Researcher: A histidine sits among the helices of this site on ArcB, the aerobic respiration control sensor protein. The target, possibly a single domain, is: MLDKQLLEQYAELMGDDGVQDMYAAFADNIGGYLNHLQWLVKQRQEQELRNQAHKIKGACRSVGLRQLAQTMEKLERAEWQWQDVEHELAKWEAELPIHQHQIEAWLKARRIE

The starting minibinder, with 75 residues, is: MIDEIISLYAQLLKLPEGSPEWKAIDAKAEALMYQLVDELIAKGLLTDPNDSYDEKYEKIKDILEFLGDVEYKAQ

Modeller: That histidine is target H54, and the binder faces it with its third helix. The structures, and every verdict on binding, are computed rather than measured.

Researcher: Binder I63, on that helix, packs against target Y10, R61 and S62. Is predicted binding gained or reduced with I63L?

Modeller: Greatly reduced. Leucine keeps Y10 and S62 but trades R61 for target M22. Binder K59 also leaves R61, and binder D62 loses its salt bridge to target K57. Moving the side chain's branch point probably unsettles its neighbours.

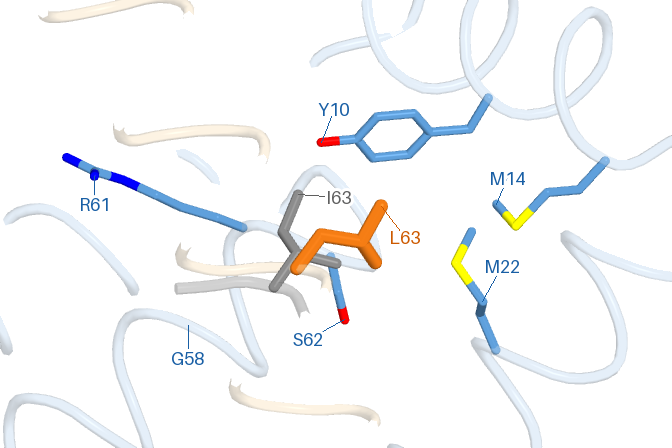
Binder I63L near target Y10, M22, R61 and S62, with the old side chain gray, the new one orange and target residues blue. These views use one predicted model apiece and draw its polar contacts as dashes; the description keeps to bonds found in a majority of the models.

Researcher: Binder loop residue L45 touches target Q9. On helix 3, D62 pairs with target K57 and R61, and D69 with target Y33 and K55. Might L45Q/D62Y/D69I make a weaker binder?

Modeller: Much weaker, by prediction, with no reliable docking. Removing acids that face basic residues is a plausible cause, though no swap is isolated.

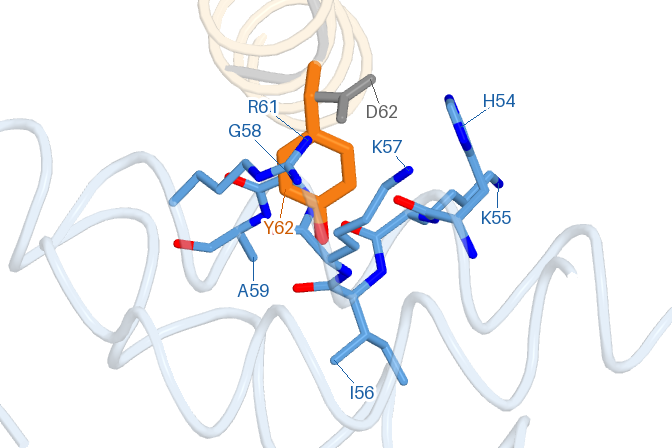
D62Y overlaid on the parent's pose, near target K57 and R61.

Researcher: Binder loop residue L46 grazes target Q9, while on helix 3 E65 hydrogen-bonds to target H54 and V70 rests on target A25. Quick check on L46F/E65D/V70Q: gain, loss or wash?

Modeller: A large predicted loss, without a dependable pose. The shorter aspartate might miss H54, but any of these swaps could be responsible.

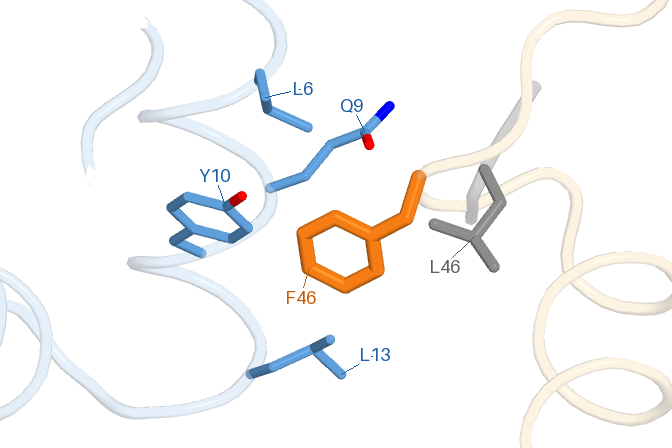
L46F beside target L6, Q9, Y10 and L13.

Researcher: Binder L40, on helix 2, touches target L13, loop residue N50 has no lasting contact, and V70 meets target A25. Is L40M/N50E/V70A expected to enhance or reduce affinity?

Modeller: Expected to do neither, so the parent sequence stays. Methionine keeps L13, E50 stays free, and alanine only brushes target A25, N29 and Y33. Valine's bulk seems dispensable.

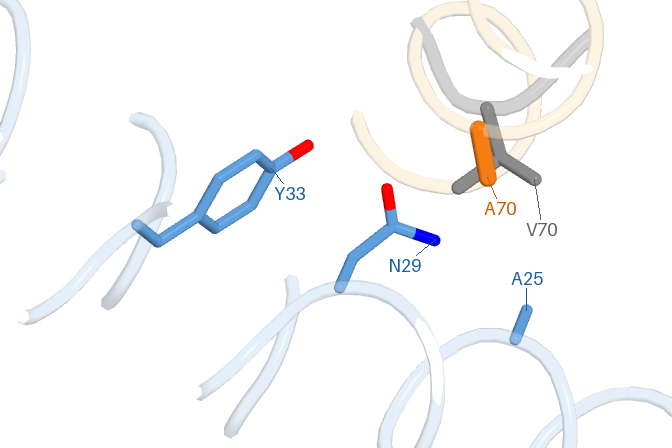
V70A beside target A25, N29 and Y33.

Researcher: Binder L40 still lies against target L13. Is binding gained or reduced with L40E?

Modeller: Gained, in the prediction, and this mutant becomes the parent sequence. Glutamate has no steady contact, and binder I2 leaves L13 too. However, the backbone of binder G44 and L45 now hydrogen-bonds to target Q9, replacing binder T47, and L45 touches target E12. The benefit may come from the resettled loop.

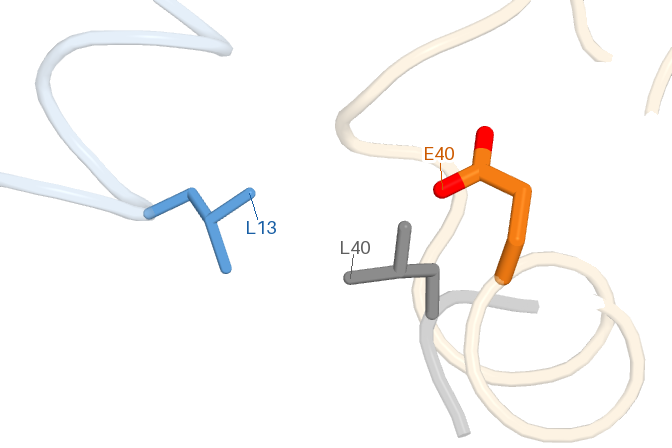
L40E near target L13.

Researcher: Binder K59, on helix 3, packs on target R61 and sits near the similarly charged target R66. Would K59Q weaken binding?

Modeller: Yes, it is predicted to be weaker. Glutamine keeps R61, and contacts appear elsewhere, including binder D69 with target K55. But the loop loses its backbone bonds to Q9 and its contact with E12, which may outweigh any relief from repulsion.

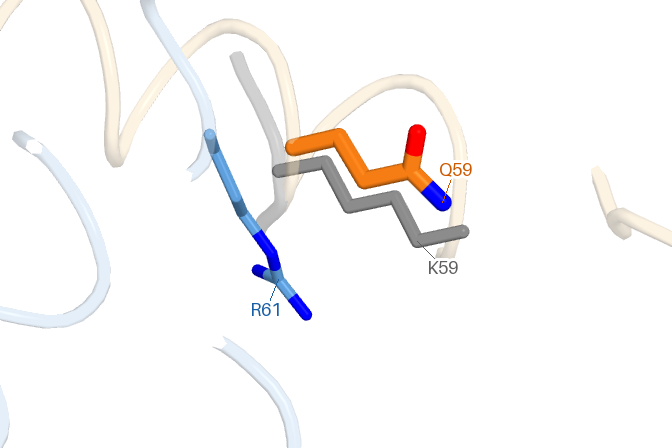
K59Q beside target R61.

Researcher: Binder P16 is in a loop with no regular target contact. Is P16E a gain, loss or wash?

Modeller: A predicted wash. Glutamate makes no lasting contact either, so the charge probably lies too far away to matter.

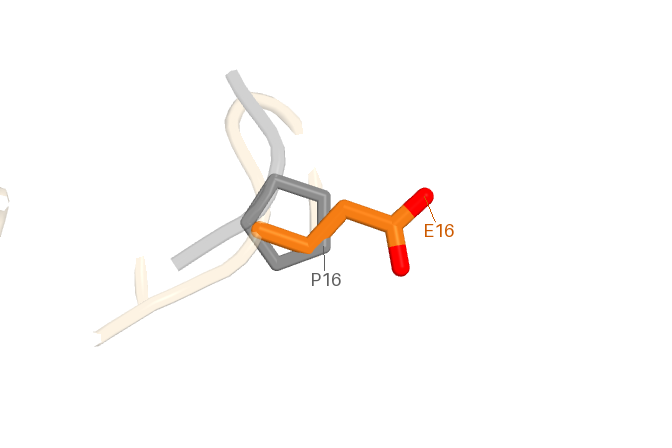
P16E, with no target residue close enough to draw.

Researcher: Binder I25 and E40, on helix 2, lack steady contacts, while L46 now packs on target Y10 and L13. Is I25T/E40L/L46G expected to enhance or reduce affinity?

Modeller: Expected to enhance it, making this the parent sequence. T25 stays off the target, and the restored L40 meets L13. The backbone of G46 takes over the bonding to target Q9 from G44 and L45. Glycine's flexibility may help the loop fit, but the swaps share the credit.

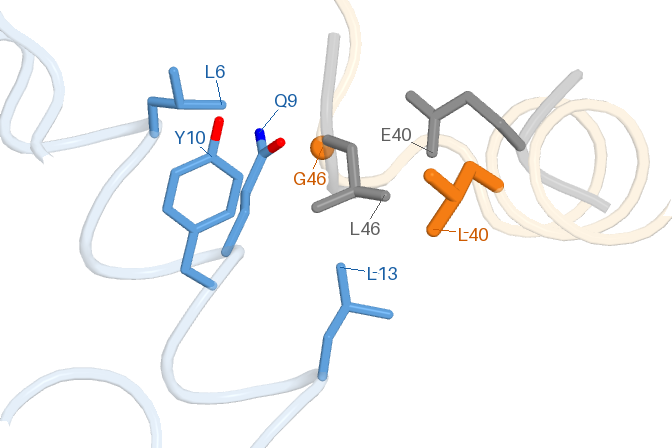
L46G and E40L near target L6, Q9, Y10 and L13.

Researcher: Binder loop residue D48 forms a salt bridge with target R66. Is binding gained or reduced with D48H?

Modeller: Neither; predicted binding is about unchanged, and D48 stays. Histidine packs on R66 and hydrogen-bonds to target D3, perhaps compensating for the lost charge pair.

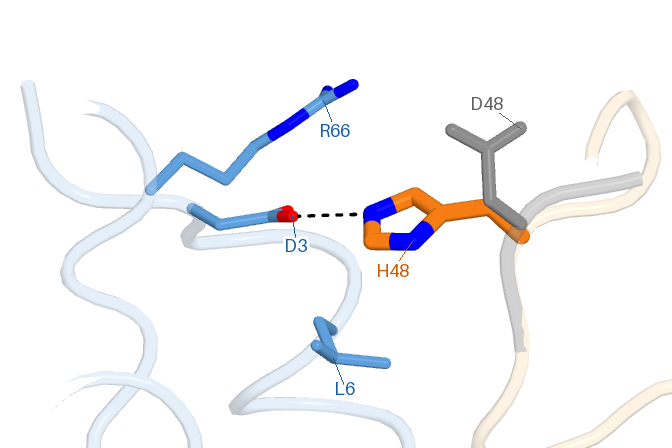
D48H among target D3, L6 and R66.

Researcher: Binder D62 bridges target K57 and R61. I wonder whether D62R makes a weaker binder.

Modeller: Far weaker, as modelled, with no trustworthy placement. Arginine puts a positive charge against positive neighbours, likely turning attraction into repulsion.

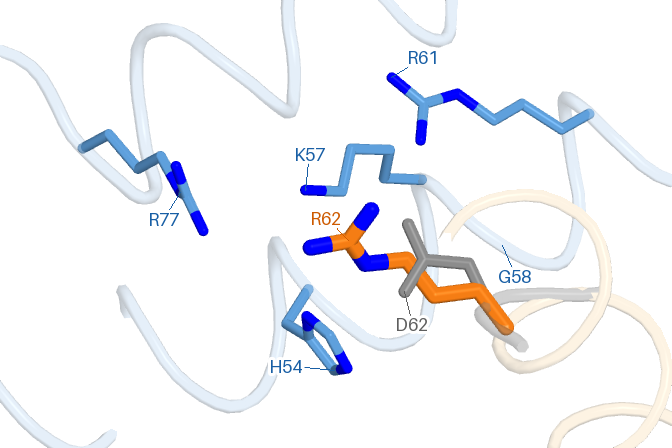
D62R near target H54, K57, R61 and R77.

Researcher: Binder G46 bonds to target Q9, and D62 pairs with target K57 and R61. Binder F66, on helix 3, nestles among target A25, F26, Y33, G58, A59 and S62. Is G46M/D62Y/F66M a gain, loss or wash?

Modeller: A heavy predicted loss, and the docking is uncertain. Glycine's flexibility, the acid and the phenylalanine ring go together, so I can't apportion blame.

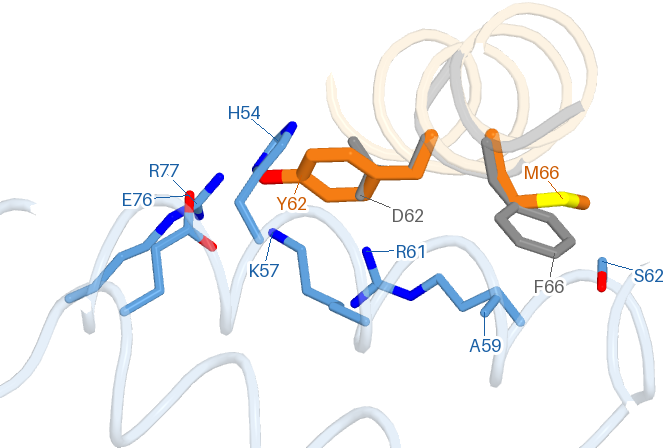
F66M and D62Y overlaid on the parent's pose, near target K57, A59, R61 and S62.

Researcher: Binder I2, on helix 1, now lacks a steady partner, I63 touches target R61 and S62, and E65 bonds to target H54. Should I2L/I63E/E65K enhance or reduce affinity?

Modeller: It is expected to reduce it sharply, and no convincing complex emerges. Glutamate may be costly at a packing position, and lysine may suit H54's basic surroundings poorly. Neither is tested alone.

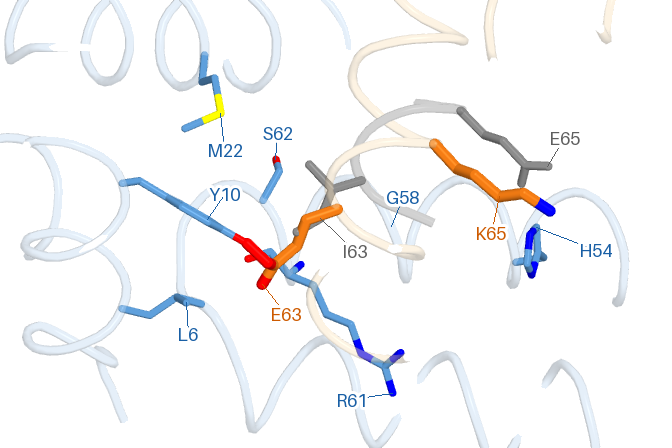
I63E and E65K near target Y10, H54, R61 and S62.

Researcher: Binder F66 fills the hollow lined by target F26, Y33, G58 and A59. Is binding gained or reduced with F66I alone?

Modeller: Greatly reduced in the prediction, which finds no secure pose. Small glycine and alanine leave room for a broad ring, and the shorter, branched isoleucine probably cannot fill it.

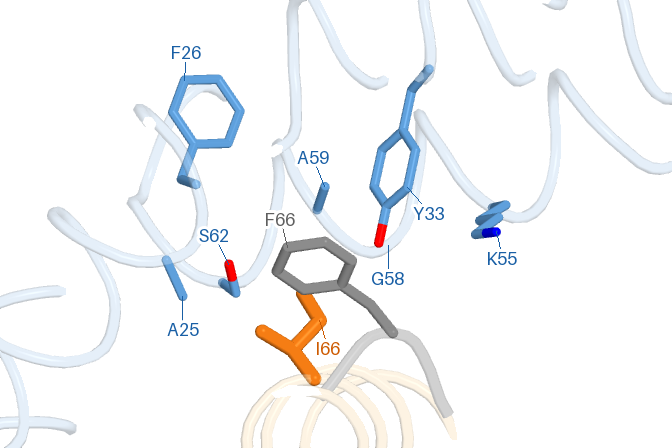
F66I among target F26, Y33, G58 and A59.

Researcher: Binder L45 now packs on target Q9, E12 and L13, I63 on target R61 and S62, and V70 on target A25. Would L45F/I63L/V70I weaken binding?

Modeller: Yes, it is modelled as weaker. F45 shifts to target L6, Q9 and Y10, L63 trades R61 for Y10, and I70 adds target N29. Binder I2 and T47 also pick up contacts. I63L is a suspect, since alone it also loses R61 and fares poorly.

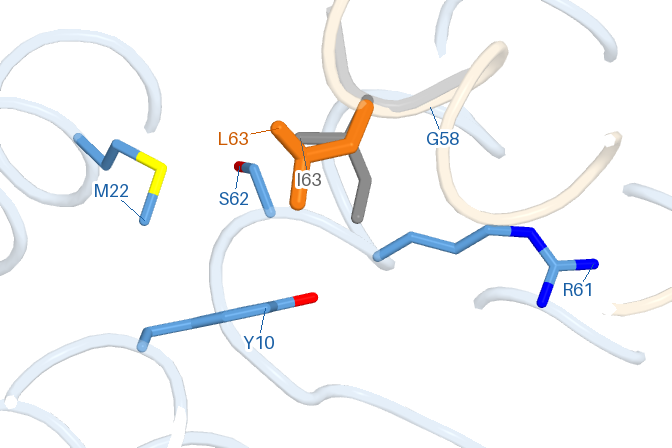
I63L near target Y10, M22, R61 and S62.

Researcher: Binder V70 rests on target A25. Quick check on V70T: gain, loss or wash?

Modeller: A computed wash, so valine stays. Threonine keeps A25 and adds target N29, while binder D69 pairs with target K55. Its valine-like shape probably lets this edge position accept a hydroxyl.

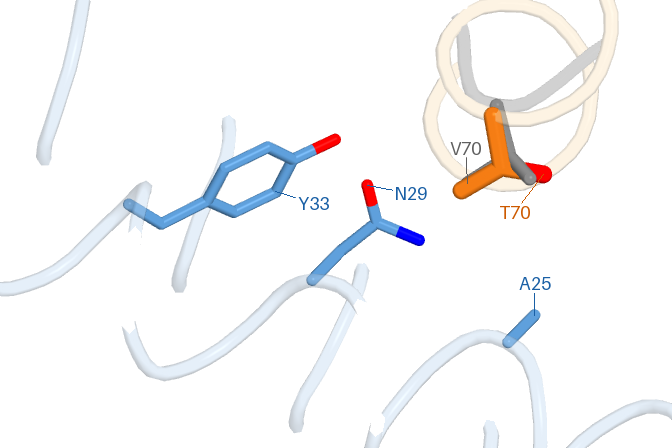
V70T beside target A25, N29 and Y33.

Researcher: Binder F66 sits against target F26 and Y33, over G58 and A59. Is F66M alone expected to enhance or reduce affinity?

Modeller: Expected to reduce it severely, leaving no credible pose. Methionine is long and hydrophobic, yet fares like isoleucine, suggesting that the hollow needs the ring's flat bulk.

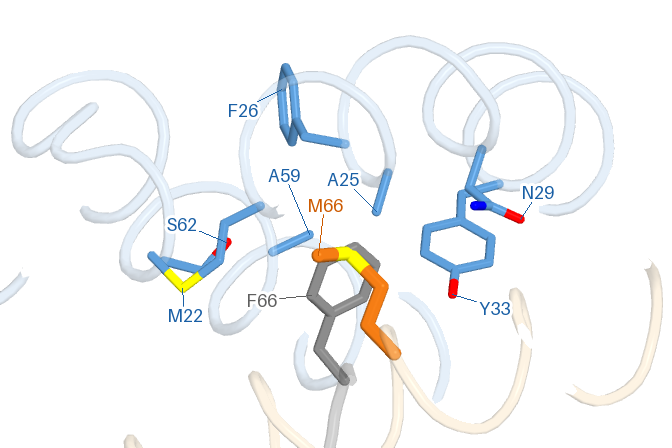
F66M among target A25, F26, Y33 and A59.

Researcher: Binder T25 and I60, the latter on helix 3, have no stable target contacts, while G46 bonds to target Q9. Is binding gained or reduced with T25I/G46P/I60A?

Modeller: Reduced, as predicted. I25 and A60 stay off the target, and proline merely grazes Q9. Binder L45 leaves target L13, which binder I2 now touches. Proline's rigid backbone, lacking an amide hydrogen, may spoil the loop's bond, though alanine could also loosen the binder's own packing.

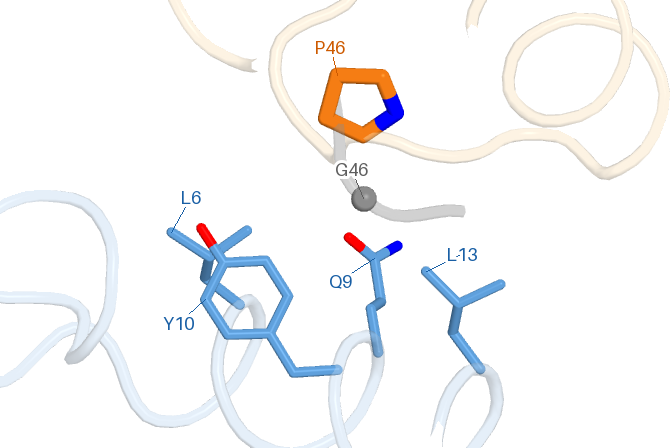
G46P beside target L6, Q9, Y10 and L13.

Researcher: Which design is best overall?

Modeller: The parent sequence from I25T/E40L/L46G. With position 40 back to leucine, it differs from the start only by I25T/L46G, yet its predicted binding is far better and its modelled interface is confident: MIDEIISLYAQLLKLPEGSPEWKATDAKAEALMYQLVDELIAKGLGTDPNDSYDEKYEKIKDILEFLGDVEYKAQ

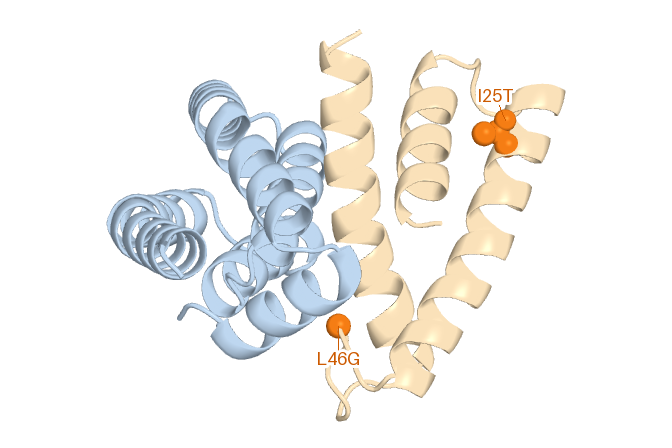
The final complex, with the target pale blue, the binder pale orange and side chains differing from the start as orange spheres.

Researcher: What does this target want from a binder?

Modeller: The predictions favor a third helix with phenylalanine at 66, filling the hollow by target F26, Y33 and G58, and an acid at 62, facing target K57 and R61. They prefer isoleucine at 63 and lysine at 59, both against R61. Binder E65 and D69 bond to target H54 and Y33, and L67 packs on target M22, though their individual worth is untested.

The binder's loop does best with a backbone bond to target Q9, supplied by G46, with L45 and L40 against target L13. Positions 16, 48 and 70 allow some latitude. The predictions argue against a positive charge at 62, isoleucine or methionine at 66, leucine at 63 and, less certainly, proline at 46.